Engineer: The target is a family I36 peptidase inhibitor from Streptosporangiaceae, possibly a single domain of it.

Target sequence: MAAALLTPLVPQAAHASGFQGCPPGSICGWSGEYYSGTMVRFRLGAGCVQPAFPIRSAVNTVGSPGIPAVASFYAATGCTGQGVGGVGPTQSAPVISPPALSVMLVW

Starting binder: QYDIEEIFKTSSKEEKIEFLKKNPEILNDEEFVKEIYEFLRSKGYFKKAKSFIRFIRKLIKMAKEAGNPEIIFNHLAYII

Folding the sequences together gives this model.
């Protein structure tokens, strides 16, 4: 009996609070690709942050006029070496590879 | 000397980063910085020029503290 209509439950309920649990007006990173696993919300303007886990996906739900919040991601600690990804306002990064060990948050 | 709108509209993010890395002195060029500001303002960012100047100075400061000048270019690439 597959009559439990999976109306294609648009994952809109998951988007109603932002994106995959990331609140509106925030920058978030996940331990897995495609916004999976454990999530952290970064503090805007925190400078170089070393998250508790490597970041494999990210989203920026800041849609602001004014000063644009950006996060850039680096495979080594201390925001050193080559960047491996980033998210500007309203952007998402479903795959960050190699995974990021540090994040630069200037605003 | 540079057509900022053409460069940024037609270039990929990687091309923008590579251009800035090959021309690092361009961030000391007041006309180039002004054109970046005017481009970003037309997109709704930095309603006041002093906000842009503070943003750029903080970005340079953070890149210096990390010892990684690529931070400047990577951040700009995600807003331009």
């Amino acid at each position: 009996m597959a009559a439990a209509l999976l109306t294609p439950l648009v994952p809109q309920a998951a988007h109603a609070s932002g994106f995959q649990g990331c609140p509106p007006g925030s920058i978030c990173g996940w331990s897995g690709e495609y916004y999976s696993g454990t999530m952290v919300r970064f503090r805007l303007g925190a400078g170089c942050v070393q998250p508790a886990f490597p970041i494999r996906s990210a989203v920026n739900t800041v849609g602001s006029p004014g000063i644009p919040a950006v996060a850039s991601f680096y495979a080594a600690t201390g925001c050193t070496g080559q960047g491996v990804g980033g998210v500007g306002p309203t952007q998402s990064a479903p795959v960050i590879s190699p995974p990021a060990l540090s994040v630069m948050l200037v605003w | 000397q540079y057509d900022i709108e053409e460069i940024f509209k037609t270039s990929s993010k990687e091309e923008k980063i590579e251009f800035l890395k090959k021309n690092p002195e361009i961030l000391n060029d007041e006309e180039f910085v002004k054109e970046i500001y005017e481009f970003l303002r037309s997109k709704g960012y930095f309603k006041k020029a002093k906000s842009f100047i503070r943003f750029i100075r903080k970005l340079i400061k953070m890149a210096k503290e990390a010892g990684n000048p690529e931070i400047i270019f990577n951040h700009l690439a995600y807003i331009i």

Analyst: All structures and binding effects here are computed, not measured.

Engineer: The first trial makes Y78I and I79R. Binder Y78 lies along target G85 to V87 and hydrogen-bonds with G86 and Q91, while I79 rests on target P68. Does this enhance binding?

Analyst: No, predicted binding falls. I78 touches target V70 and G86 without those bonds, and R79 bonds to P68's backbone. Binder F46 loses its backbone bond to target G66, so a loosened loop may contribute.

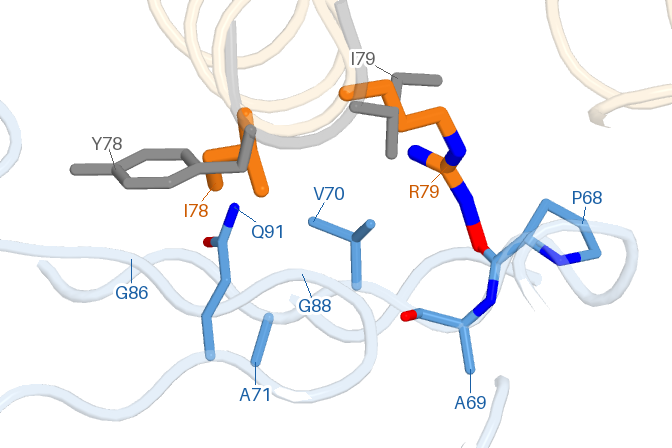
Y78I and I79R near target P68, V70 and G86, with old side chains gray, new ones orange and target residues blue. Dashes in these pictures mark polar contacts in a single prediction; the text follows the consensus of the predictions, so the two can differ.

Engineer: Binder R54 grazes target W107, and loop residue N68 bonds to the backbone of target C79 and G81. How would R54Y with N68S fare?

Analyst: Likely worse than the start. Y54 also only grazes W107, while S68 loses the bonds, perhaps being too short to reach.

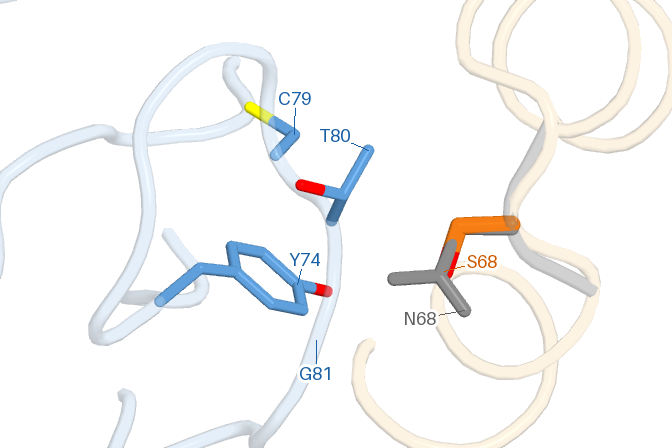
N68S beside target C79, T80 and G81.

Engineer: Binder A66 only brushes target G78 to T80, and Y78 lies along G85 to V87. Is binding impaired by A66H with Y78L?

Analyst: Not at all; it's predicted to improve, making this the best design so far. H66 reaches target C48 and M104 and bonds to G78's backbone. L78 sits against target V70, G86 and V87, a plausible nonpolar fit. Either substitution could be responsible.

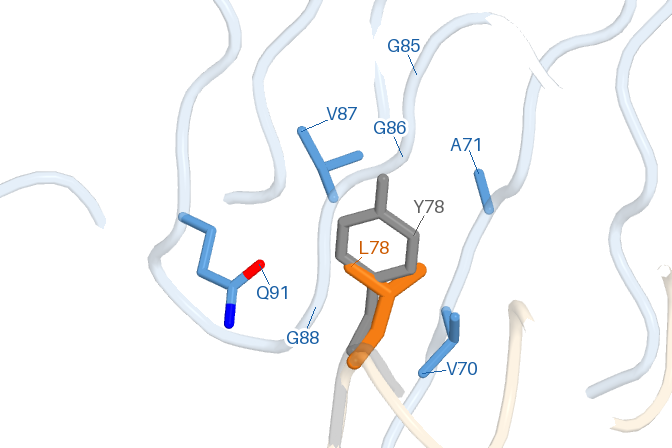
Y78L among target V70, G86 and V87.

Engineer: Binder M62 touches target M104, and E70 touches Q82. With M62H and E70N, is binding tightened or loosened?

Analyst: Seemingly neither, in the prediction, so neither is kept. H62 adds contact with target V106 while N70 leaves Q82, which may balance out.

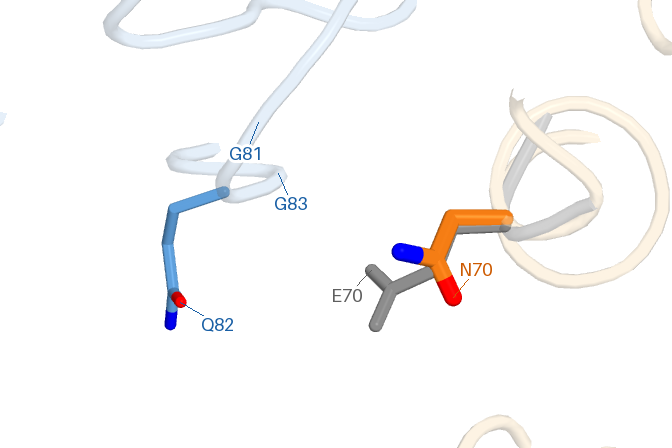
E70N near target G81, Q82 and G83.

Engineer: In the binder's last helix, I71 sits against target Y74 and M104, and I79 against P68. Do I71E and I79L enhance binding?

Analyst: No, predicted binding drops sharply, and the binder cannot be placed reliably. A charge against that nonpolar patch could be costly, but I79L may matter too.

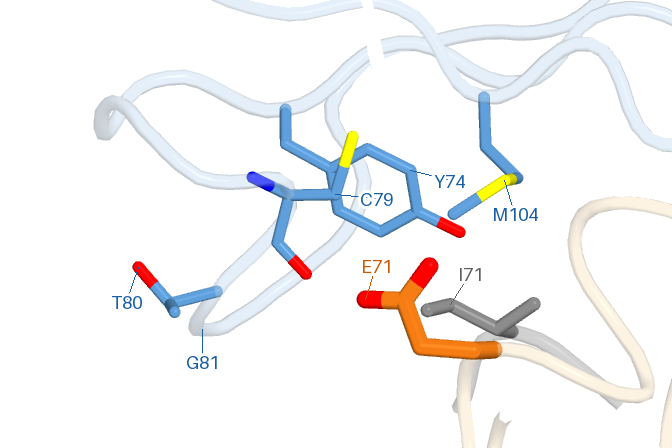
I71E laid onto the earlier design's pose, near target Y74 and M104.

Engineer: Binder G44 makes a backbone bond with target G66, and L78 touches V70, G86 and V87. How would G44T with L78H fare?

Analyst: Likely on par with the best design so far, which stays. Binder T44 and F46 both lose their bonds to target G66. H78 bonds to target G86's backbone and binder N74 to G85's, possibly compensating.

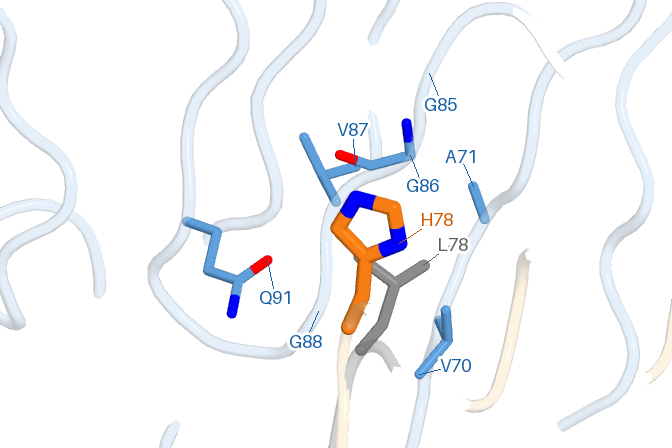
L78H near target V70, G85 and G86.

Engineer: Back to binder I71, on target Y74 and M104, and I79, on P68. Is binding impaired by I71F with I79K?

Analyst: Yes, severely in the prediction, with no dependable binding arrangement. A bulky ring or a charge may fit these nonpolar spots poorly, though no contacts are available to confirm that.

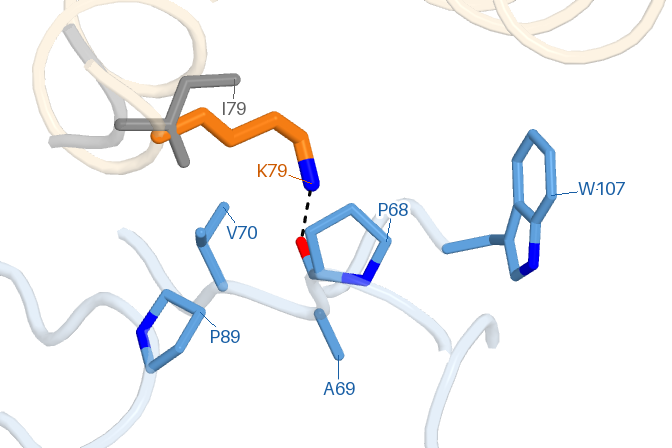
I79K near target P68 and V70.

Engineer: Binder R54 still skims target W107, and N68 bonds to C79 and G81. Do R54L and N68Q tighten or loosen binding?

Analyst: They loosen it, by the look of the prediction. L54 hardly touches W107, and Q68 keeps the G81 bond but loses the one to C79. Asparagine's length may suit this target loop best, although position 54 changed in both trials.

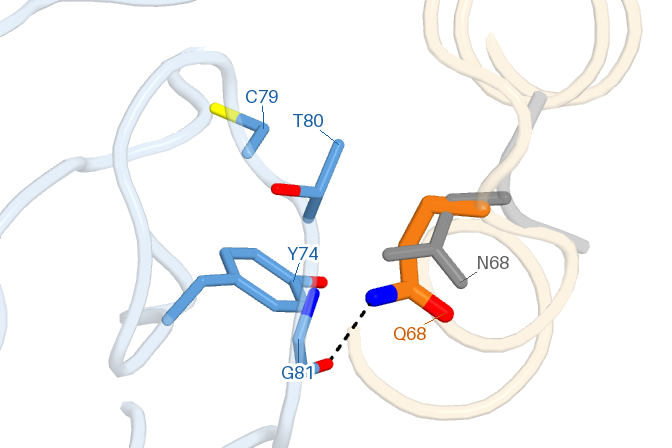
N68Q beside target Y74, C79 and G81.

Engineer: Binder M62 touches target M104, while H66 touches C48 and M104 and bonds to G78. Does M62Q with H66N enhance binding?

Analyst: No, predicted binding is about unaltered, and both are dropped. Q62 adds target V106, whereas N66 keeps only faint contacts. Either these offset each other or H66's contacts are dispensable.

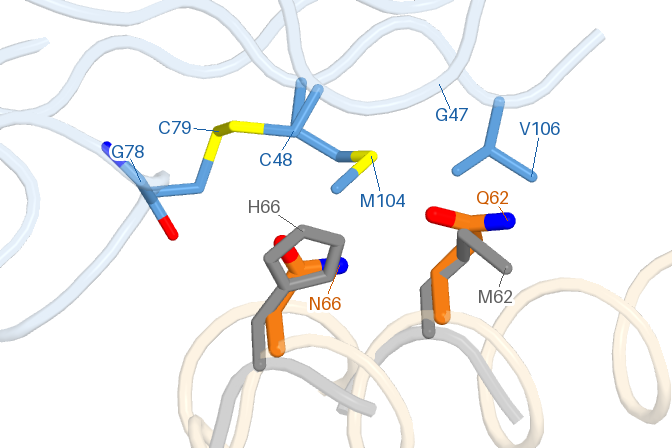
H66N and M62Q near target C48, G78, M104 and V106.

Engineer: Binder E35 has no lasting target contact, and M62 touches M104. How would E35G with M62H fare?

Analyst: Likely better, and both are carried forward. H62 spans target M104 and V106, and binder K58 regains target W107. Broader coverage may help, but those gains also appeared with E70N without benefit. G35 makes no steady contact, so the contacts don't fully explain this.

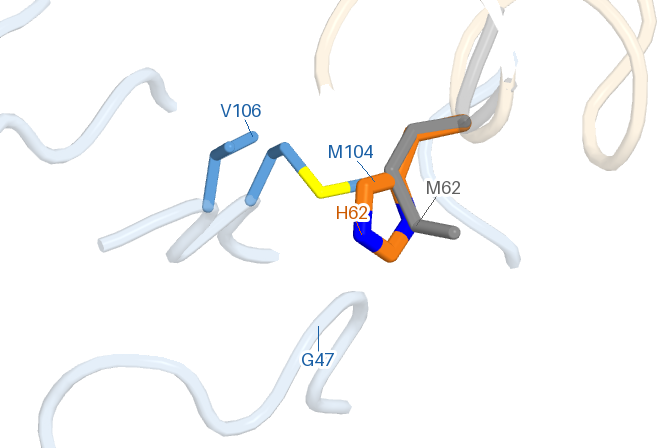
M62H beside target M104 and V106.

Engineer: Binder F8 makes no regular target contact, and S51 brushes target I67. Is binding impaired by F8L with S51D?

Analyst: Yes, it's predicted to be impaired. D51 presses on I67, and binder K58 gains a bond to target V106's backbone. A charge beside isoleucine could be unfavorable, or L8 could disturb the binder's own packing.

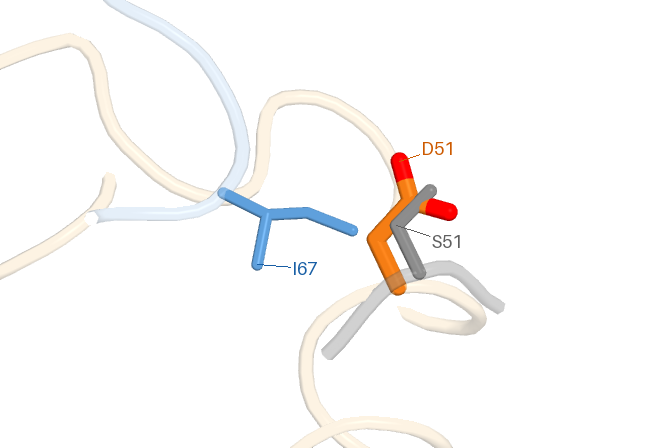
S51D beside target I67.

Engineer: Now S51D comes with N74D. Binder S51 brushes target I67, and binder N74 hydrogen-bonds to target Y74. Tightened or loosened?

Analyst: Loosened, according to the prediction. D74 keeps the bond and D51 still only brushes I67. Lost contacts don't account for it, but shielding charged groups from water might.

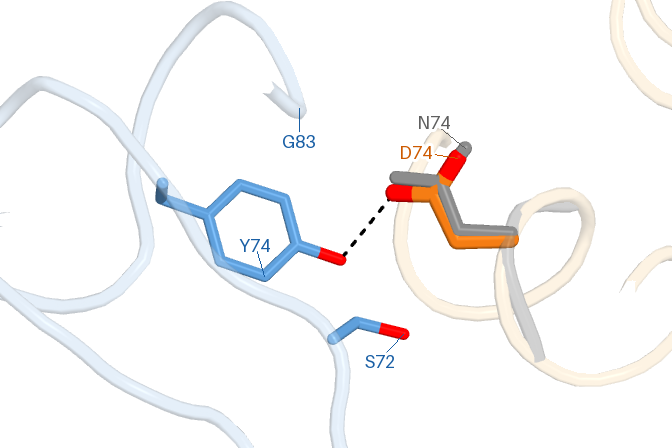
N74D near target S72, Y74 and G83.

Engineer: Binder K13 grazes target G86 and Q91, and F55 lightly touches I67, P68 and W107. Do K13R and F55Q enhance binding?

Analyst: No, they reduce predicted binding. The binder shifts: R13 has no steady contact, Q55 meets target V106 and W107, and binder H62 and H66 lose target V106 and C48 respectively. The phenylalanine may help seat this helix.

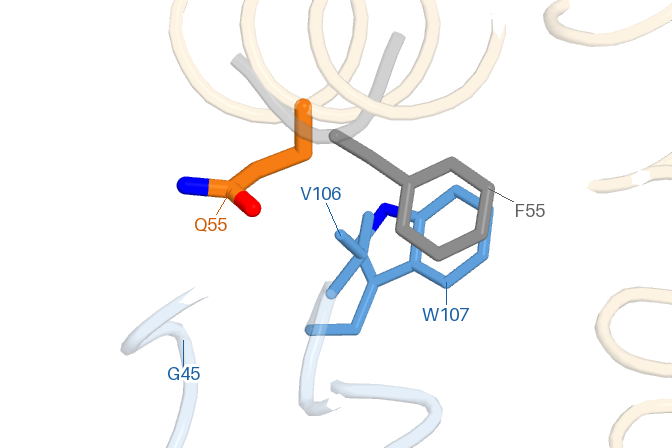
F55Q near target V106 and W107, with the old binder laid onto the new pose.

Engineer: Binder K21 has no stable target contact, and E70 now bonds to target G83's backbone. How would K21R with E70N fare?

Analyst: Likely better, and this becomes the best design so far. R21 makes no steady contact and N70 merely skims target Y74 and G81, so contacts don't explain the gain. Removing a negative charge might help, though E70N brought no benefit alongside M62H earlier.

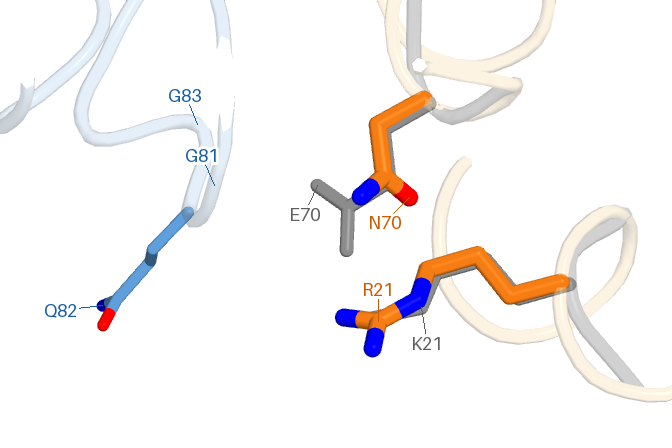
E70N and K21R, with target G81, Q82 and G83.

Engineer: Binder R54 now rests on target W107, and I71 on M104. Is binding impaired by R54Y with I71F?

Analyst: Yes, the predicted loss is large. Y54 stays on W107, and F71 touches target Y74 and C79 as well as M104. Extra contact need not mean better fit: the ring may crowd this spot, though R54Y also appeared in an earlier losing pair.

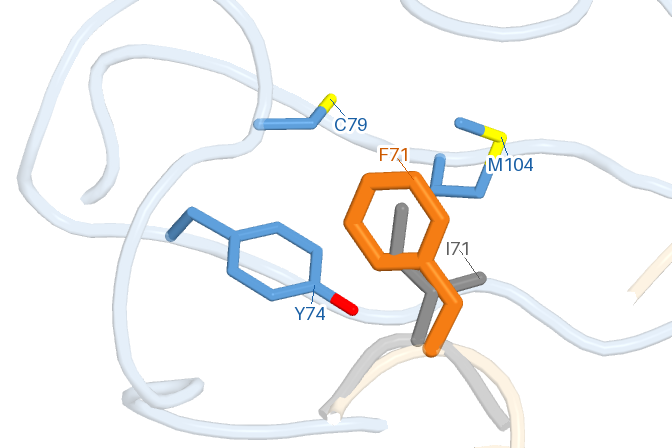
I71F among target Y74, C79 and M104.

Engineer: Binder S51 touches target I67. Binder H75 sits against target V70, M104 and V106, bonding to S72 and M104's backbone. Do S51D and H75A tighten or loosen binding?

Analyst: Seemingly neither, as modelled, so neither is kept. D51 stays on I67, while A75 retains just a faint touch on V70. Perhaps histidine's bonds only repay the cost of burying it. This also shows that D51 needn't always bring a loss.

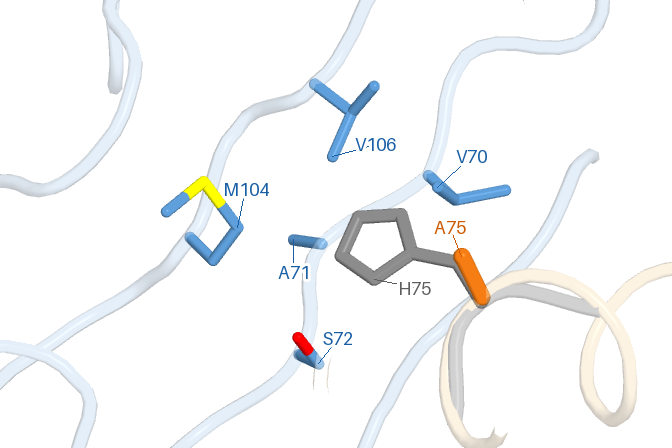
H75A near target V70, S72, M104 and V106.

Engineer: In the binder's loop, Y45 lies on target P68 and P89, and F46 lies on I67 and P68 with a backbone bond to G66. Do Y45L and F46Q enhance binding?

Analyst: No, predicted binding falls steeply. L45 only grazes target G66, Q46 has no steady contact, and binder G44 loses its G66 bond too. Aromatic rings pack well against prolines, and these probably hold the loop where its backbone can pair.

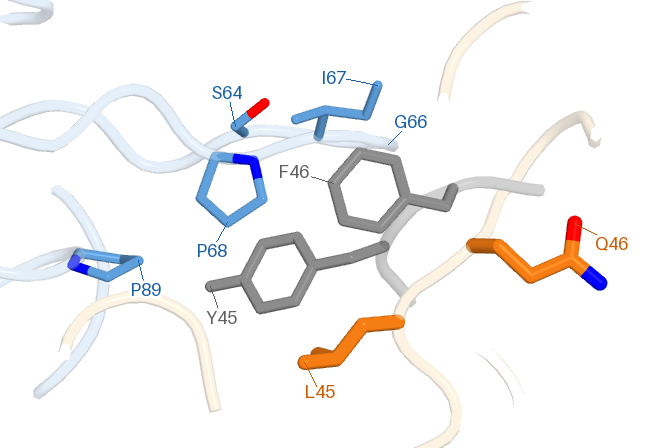
Y45L and F46Q near target G66, I67, P68 and P89.

Engineer: Binder I71 touches target M104, and binder N74 bonds to target Y74. How would I71Q with N74E fare?

Analyst: Likely far worse. Q71 leaves M104 and bonds to target C79's backbone, while E74 adds a bond to G83's. Binder H66 loses its bond to target G78. The new polar contacts apparently cannot replace isoleucine's fit, though the added charge may also hurt.

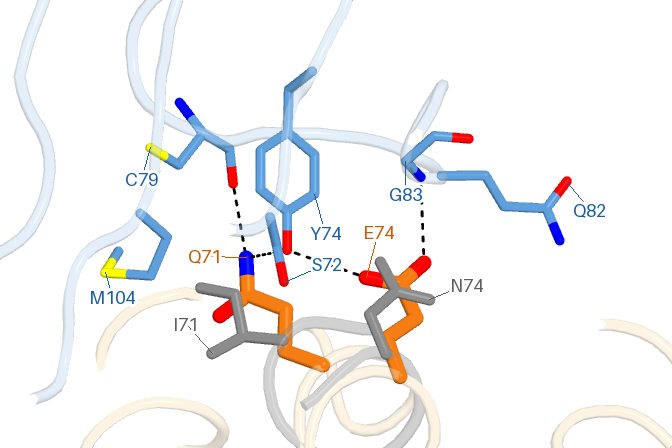
N74E and I71Q near target Y74, C79, G83 and M104.

Engineer: With binder S51 against target I67 and binder N74 bonded to target Y74, is the current design impaired by S51D and N74D?

Analyst: Yes, predicted binding is impaired again. Both contacts persist, so the added negative charge is a plausible cause.

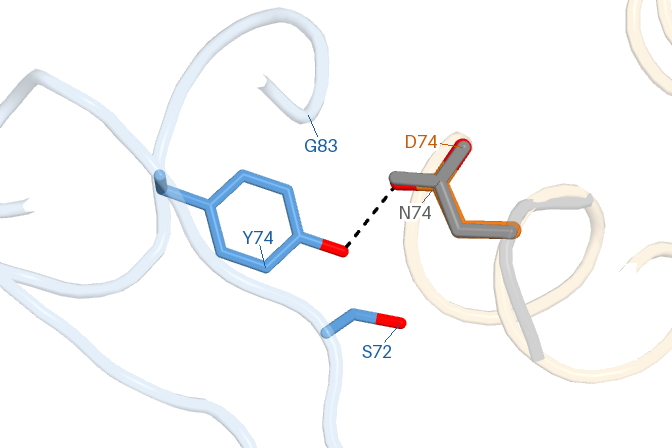
N74D beside target S72, Y74 and G83.

Engineer: Which design comes out best, and what does this target want?

Analyst: The design carrying K21R, E35G, M62H, A66H, E70N and Y78L is predicted to bind far better than the start, with a confidently modelled interface.

Final binder: QYDIEEIFKTSSKEEKIEFLRKNPEILNDEEFVKGIYEFLRSKGYFKKAKSFIRFIRKLIKHAKEHGNPNIIFNHLALII

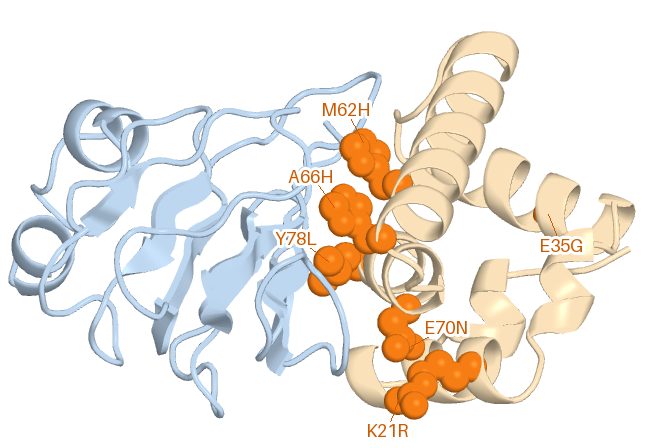
The final complex, with the target pale blue, the binder pale orange and side chains that differ from the start as orange spheres.

Analyst: Substitutions came in pairs, so individual roles remain inferences. The predictions favor aromatic binder residues at 45 and 46 over target I67, P68 and P89, with backbone pairing to G66. They favor isoleucine at binder 71 against target M104 and at 79 against P68, asparagine at 68 for the target's C79 to G81 backbone, and phenylalanine at 55 near target W107.

Histidines at binder 62 and 66 and leucine at 78 belong to improving pairs, but those positions tolerate alternatives, as does 75. The predictions disfavor bulky or polar replacements at binder 71, positive charge at 79, acidic residues at 74 and usually at 51, and removing the loop's aromatic rings.